# Mutating an antibody Fv against a peptidoglycan-binding protein

A phenylalanine, the first of two side by side on a helix, marked this site on a peptidoglycan-binding protein from an Oscillospiraceae bacterium. Charged residues and the target's C-terminal tail lay nearby. Every structure and binding outcome here was computed, with no measured affinity behind it.

Target: MIEVLKANGTPVRNLQTMLREINFFYNILPEVIVDGIFDEITKKAVMGFQKRFNLNETGEVDIITFEKIVEEYKRAINNENIS

Starting Fv: VH: QVQLQESGPGLVKPSETLSLTCTVSGGSISSGIKLWGWIRQPPGKGLEWIGSIKSNGYTYYNPSLKSRVTISVDTSKNQFSLKMNSMTAADTAVYYCARLVRAIIGEYYIRISRYIAYWGQGTLVTVSS VL: QSALTQPPSVSGAPGQRVAISCTGSSANSEAGNGIHWYQQLPRTAPKLLIYGNNKRPSGVPDRFSGSQSGTSASLVITGLQPEDEADYFCQSTDSRGYLTVFGTGTKVTVL

Backbone model:
């Protein structure tokens, strides 16, 4: 797991926000709570993301998983602005 | 420009089901994933969010109403709908359909909020025997 | 019971400045949610006035401005006009549940 996500707090909250916005458009992940606590639901959402994008399904956010999450978040937020 | 128009009965008997439809024009429900909502306002009172639906059918409901509310979307008709069971006099209100749009606030502390960019005209629903 | 609290009414003479507060409960306010504002003229649907705390959509006069700090937000109307007599509602979204929450509403009276 990348260093900034090893402790609960703002980086975990931002991760959960990204996962929720990714799921807004794909509806393929568990619905996480944005509270900054890396709980079992957050882990299952990371595993679901990893499975969907052909990454190792560890439930841990390594650098490759994190970069893919950021990439898909950016795609998701641009998609809602299409009229 | 996107326009929203509510349609449905203006009078509903107590204990019966309200059924309203929102027709979207000037834009497509199926173009991307958009969030559509229902809001109500009792005469002379404030606004209450009932629920929202994504273009793909996923729903969010006000917890205080969720046991008796169903929202659905029909992309082929460019419409979304509200059903509310077990109507009472307290449910007398103007009902609005709406389109919700994302706002992203903050760079370090990312916050997502949604606002109503477009409101329907509103339709008065009276619950009376 | 998540609600955003607003004063029931404010008033001002034409040309004056009025301010409307919007204060959240702990659940909504601690999330630091963006606050949005709507104007509702008599017997009409609400209309978006301010979004994302302080952004004005096209067509909204610059005498309307918004700000947010901590658990509270404010809508300010400068140069008050007779046509500003309306109800004003704040609104946010609970980020934890995508729940939409409206303020209690403020009636602005132009004297």

H: and L: denote the antibody's heavy and light chains, and unprefixed residues belong to the target. Numbering runs sequentially along each chain and follows no antibody scheme.

## Round 1: R to N at position H:102

H:R102, in CDR-H3, formed salt bridges with E21 and E80 and hydrogen-bonded to the I77 backbone. With asparagine there, predicted affinity decreased relative to the starting design. No reliable pose emerged, but a short, neutral amide probably could not replace an arginine spanning two carboxylates.

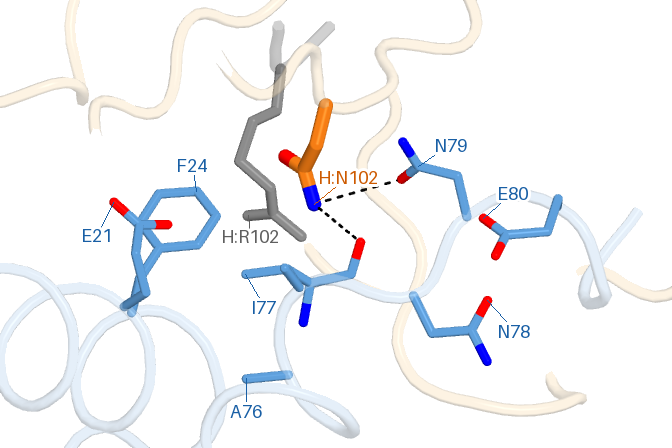
R to N at position H:102 near target E21, I77 and E80, with the old side chain gray, the new one orange and target residues blue. Throughout, dashed lines are the polar contacts of just the one model drawn; the text goes by what most predictions agree on, which may be fewer bonds.

## Round 2: R to F at position L:96

L:R96, in CDR-L3, only grazed R20. For the phenylalanine variant, the computed strength of binding shrank. Its placement was uncertain, and such a faint original contact did not explain the loss.

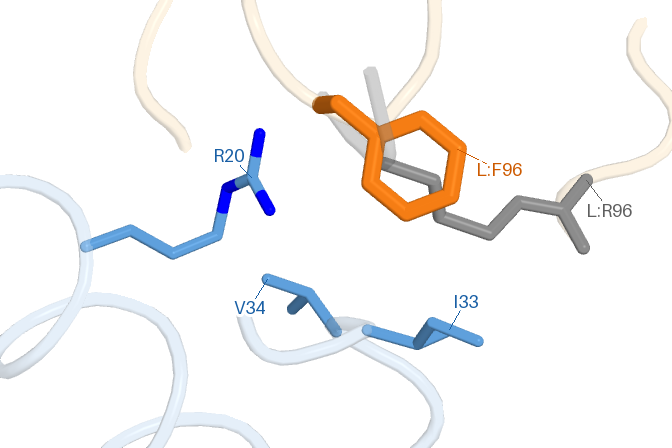
R to F at position L:96, with target R20, I33 and V34.

## Round 3: I to L at position H:110 and S to G at position L:95

H:I110 rested against T17 and hydrogen-bonded to N14 through its backbone, while L:S95 had no stable contact. In silico, the double variant's affinity improved, and it became the running best.

H:L110 added packing against N14 and a backbone hydrogen bond to R13, and the L:G95 backbone bonded to R20. Leucine's different branching and glycine's flexibility may have let both loops settle closer, though neither mutation was tested alone.

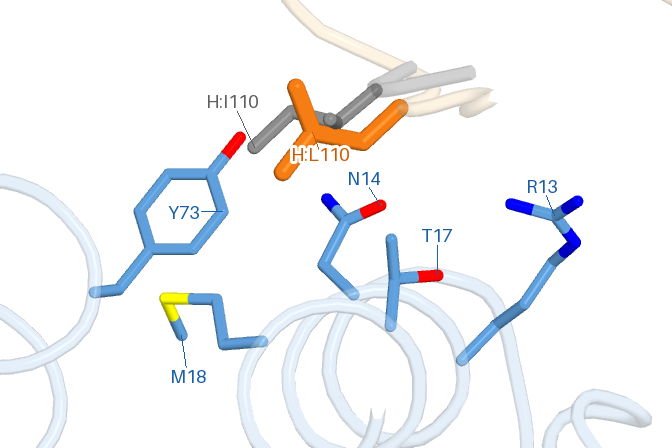
I to L at position H:110, with target R13, N14 and T17.

## Round 4: I to M at position H:112

H:I112 lay against T17 and E21. Incorporating methionine reduced predicted affinity and left no dependable pose. A compact, branched side chain may have suited this helix face better than a flexible one.

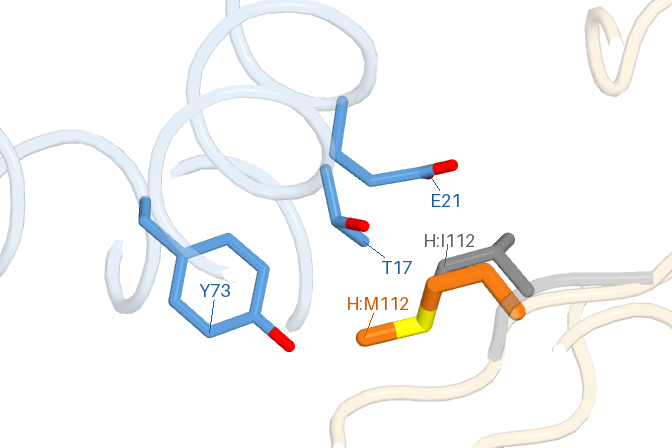
I to M at position H:112, with target T17, E21 and Y73.

## Round 5: V to R at position H:101

H:V101, in CDR-H3, made no lasting contact with the target. The predicted effect of arginine was stronger binding, so it was carried forward.

H:R101 reached S83, the target's last residue, suggesting that extra length helped engage the tail. H:R102 also gained I82 and H:L110 gained M18, while H:Y109 traded its T10 packing and R13 hydrogen bond for a backbone bond to Y73.

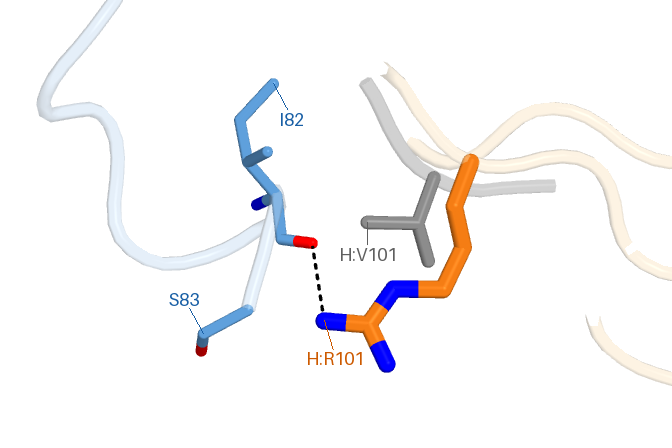
V to R at position H:101, with target I82 and S83.

## Round 6: I to N at position H:33

H:I33, in CDR-H1, packed against F24 and F25. The asparagine variant was predicted to bind about as well, and the running best stood. H:N33 kept F25 but gave up F24, so touching both rings seemed dispensable.

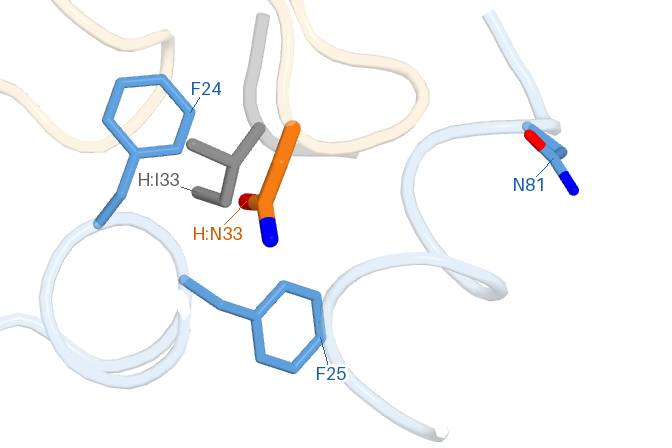
I to N at position H:33, with target F24, F25 and N81.

## Round 7: R to K at position H:99

H:R99, at the base of CDR-H3, brushed I82 and S83. Following the mutation to lysine, modelled affinity decreased against the running best.

H:K99 hydrogen-bonded to the S83 backbone, but the pose moved, and H:R101 and H:R102 lost their packing on S83 and I82. Positive charge alone apparently could not substitute for arginine's broad guanidinium group.

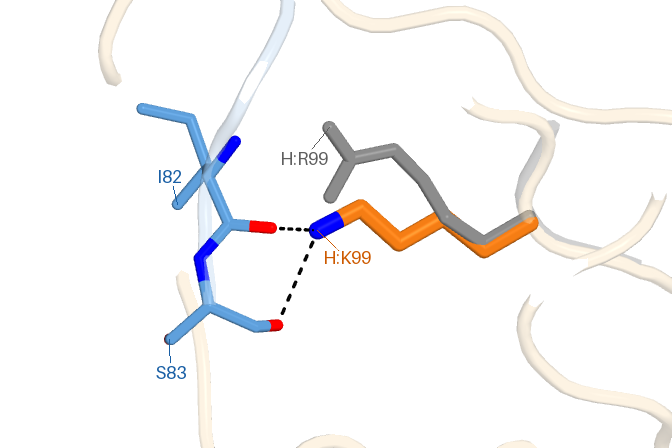
R to K at position H:99 near target I82 and S83, with the old binder overlaid on the new pose.

## Round 8: E to L at position L:30

L:E30, in CDR-L1, made marginal contact with R13. For the leucine variant, the expected strength of binding fell. L:L30 found no steady partner, and some heavy-chain packing on the tail disappeared. Removing a negative charge near the target's arginines may have been the cost.

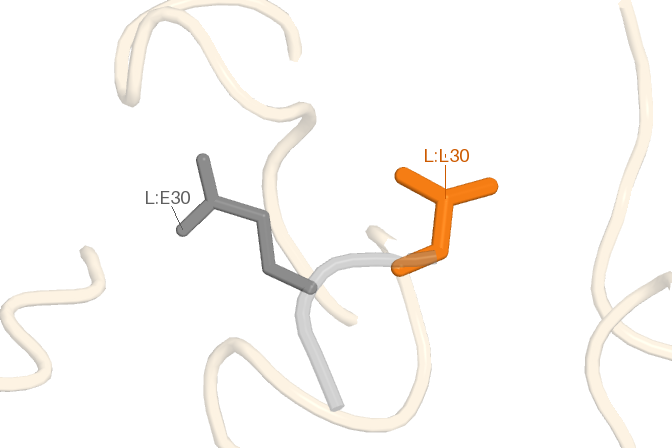
E to L at position L:30, with the old binder overlaid on the new pose and no target residue close enough to draw.

## Round 9: I to V at position H:33

H:I33 still touched both F24 and F25. In silico, the valine variant's affinity declined relative to the running best.

H:V33 kept F25 and gained a backbone hydrogen bond to N79, in a shifted pose lacking the packing on I82 and S83. Asparagine had also lost F24 without a penalty, so the wider rearrangement was the likelier cause.

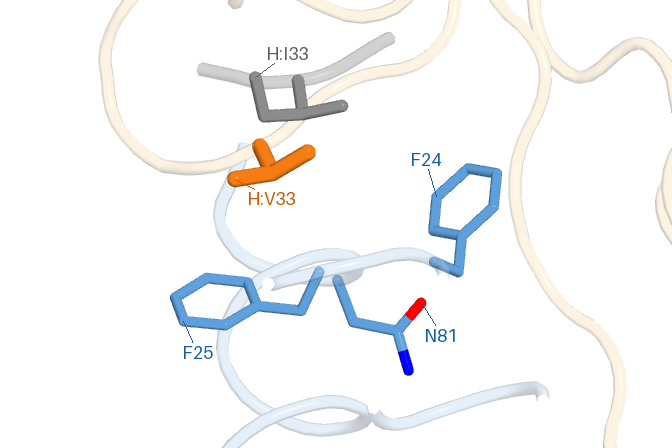
I to V at position H:33, with target F24, F25 and N81.

## Round 10: S to N at position H:31 and Y to F at position H:58

H:S31 skimmed N81, and H:Y58, in CDR-H2, leaned on N27. Incorporating both mutations lowered predicted affinity.

H:N31 bonded to the S83 backbone and H:F58 retained N27, but packing on M18, R20 and I82 was lost elsewhere. Those losses may have outweighed the new polar contacts, though neither mutation could be singled out.

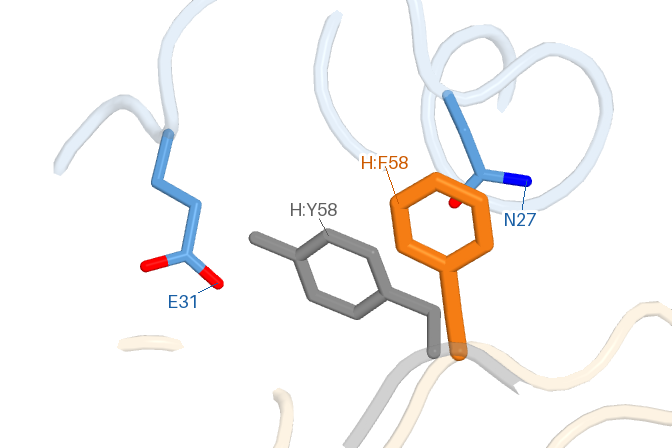
Y to F at position H:58, with target N27 and E31.

## Round 11: S to H at position H:31 and L to F at position H:35

H:S31 lay at the edge of N81, and H:L35 packed against F24. The predicted effect of the pair was weaker binding.

H:H31 reached I82 and H:F35 stayed on F24, but the pose shifted and H:I33 left F24. The added bulk in CDR-H1 may have crowded the interface, with each mutation's share unresolved.

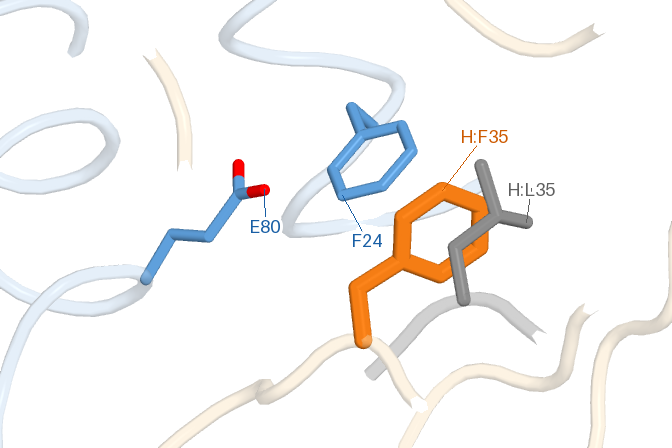
L to F at position H:35, with target F24 and E80.

## Round 12: R to Y at position H:101

H:R101 rested against S83. The tyrosine variant was predicted to bind the target better and became the running best.

In a new pose, H:Y101 packed against N81, H:K34 engaged I82 and the S83 backbone, and H:I33 formed a backbone-to-backbone hydrogen bond with N79. H:I33 lost F24, and H:R102 lost its E21 salt bridge. Both arginine and tyrosine had outdone valine, suggesting that reach toward the tail mattered more than charge.

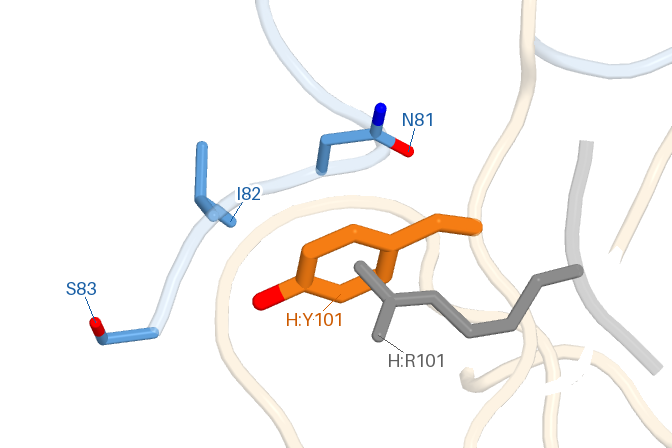
R to Y at position H:101, with target N81, I82 and S83.

## Round 13: R to L at position H:102

H:R102 now formed a salt bridge with E80, packed against I77 and E80, and made hydrogen bonds involving the I77 backbone and N81. With leucine, computed affinity decreased sharply relative to the running best.

H:L102 preserved only the packing, and the displaced binder lost contacts with T10, N14 and N27. Since asparagine had also fallen short, the position appeared to need arginine's length and polar tip together.

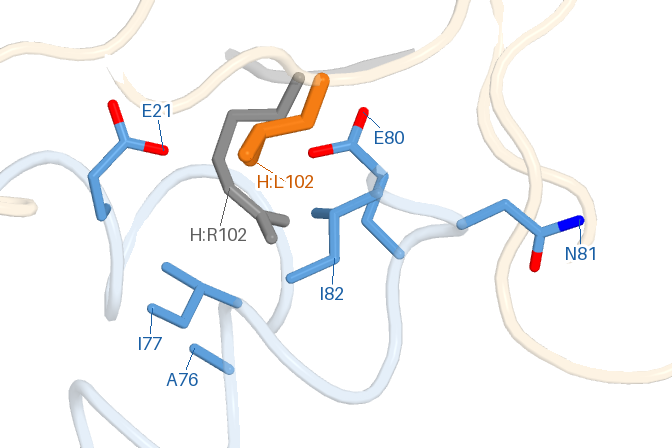
R to L at position H:102, with target I77, E80 and N81.

## Round 14: R to F at position H:99

H:R99 now hydrogen-bonded to the backbone at E80 and I82. For the phenylalanine variant, the predicted strength of binding shrank greatly.

H:F99 held no stable contact, and neighbouring hydrogen bonds to N79, N81 and S83 vanished. A phenyl ring cannot donate such bonds and lysine offers just one amine, so arginine's several donors probably helped organize the tail.

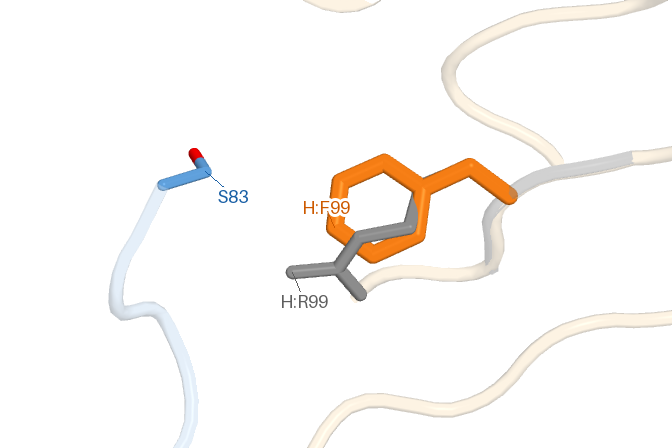
R to F at position H:99 near target S83, with the old binder overlaid on the new pose.

## Round 15: I to N at position H:33, with H:Y101 present

H:I33 now touched F25 and paired its backbone with N79. In silico, the asparagine variant's affinity improved over the running best, and the mutation was kept.

H:N33 made the same contacts, which left the gain without a local explanation. Elsewhere, H:Y60 bonded to N27 and H:I112 gained T17 and Y73, while H:R102 lost its E80 salt bridge. This mutation had been neutral in round 6, so its value seemed to depend on the surrounding pose.

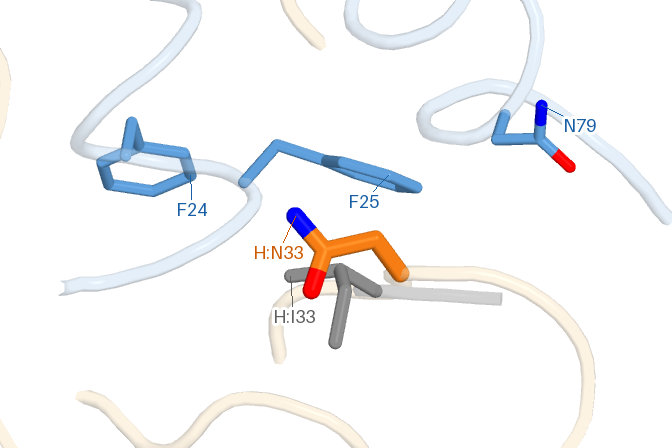
I to N at position H:33, with target F24, F25 and N79.

## Round 16: P to A at position L:57

L:P57, in CDR-L2, had no consistent target contact. Incorporating alanine left predicted affinity essentially unaltered, and it was not kept. L:A57 also stayed clear of the target, which probably explained the tolerance, although L:R96 picked up a salt bridge with E31.

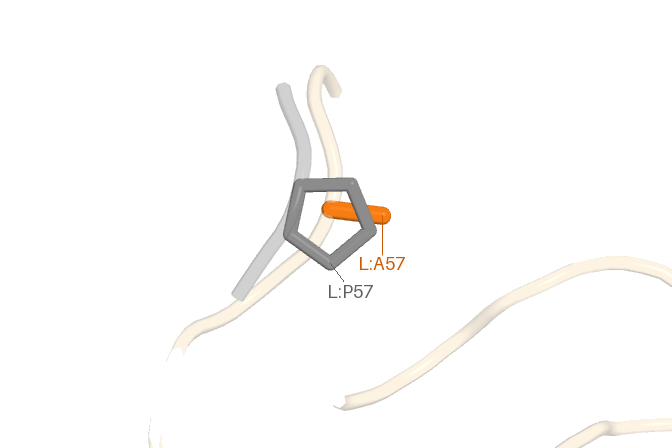
P to A at position L:57, with no target residue near enough to be shown.

## The overall best design

The round 15 design was the overall best, carrying H:N33, H:Y101, H:L110 and L:G95. It was predicted to bind far better than the start, with moderate confidence in the modelled interface.

Final Fv: VH: QVQLQESGPGLVKPSETLSLTCTVSGGSISSGNKLWGWIRQPPGKGLEWIGSIKSNGYTYYNPSLKSRVTISVDTSKNQFSLKMNSMTAADTAVYYCARLYRAIIGEYYLRISRYIAYWGQGTLVTVSS VL: QSALTQPPSVSGAPGQRVAISCTGSSANSEAGNGIHWYQQLPRTAPKLLIYGNNKRPSGVPDRFSGSQSGTSASLVITGLQPEDEADYFCQSTDGRGYLTVFGTGTKVTVL

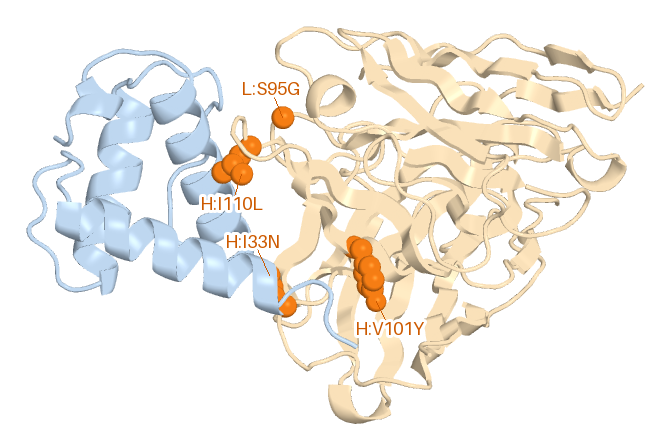
The whole final complex, with the target pale blue, the binder pale orange and side chains that differ from the start as orange spheres.

## What the target wanted from a binder

Along the tail, the predictions favored arginines at H:99 and H:102 to bond with the backbone from I77 to I82, and a large residue, best tyrosine, at H:101. Asparagine at H:33, beside F25 and N79, was favored once that tyrosine was present.

On the helix face, they favored branched aliphatic residues at H:110 and H:112 against N14, T17, E21 and Y73, with H:L110 tested only alongside L:G95. H:L35, H:K54, H:Y60 and H:R114 surrounded F24, and H:R114 also paired with E21 and E80, though the last three were never varied. In the light chain, the predictions favored keeping L:E30, which ended in a salt bridge with R20, and L:R96, beside E31.

The predictions disfavored replacing the H:99 or H:102 arginine, above all with a hydrophobic residue. They also counted against methionine at H:112, valine at H:33, and both double mutations that enlarged H:31.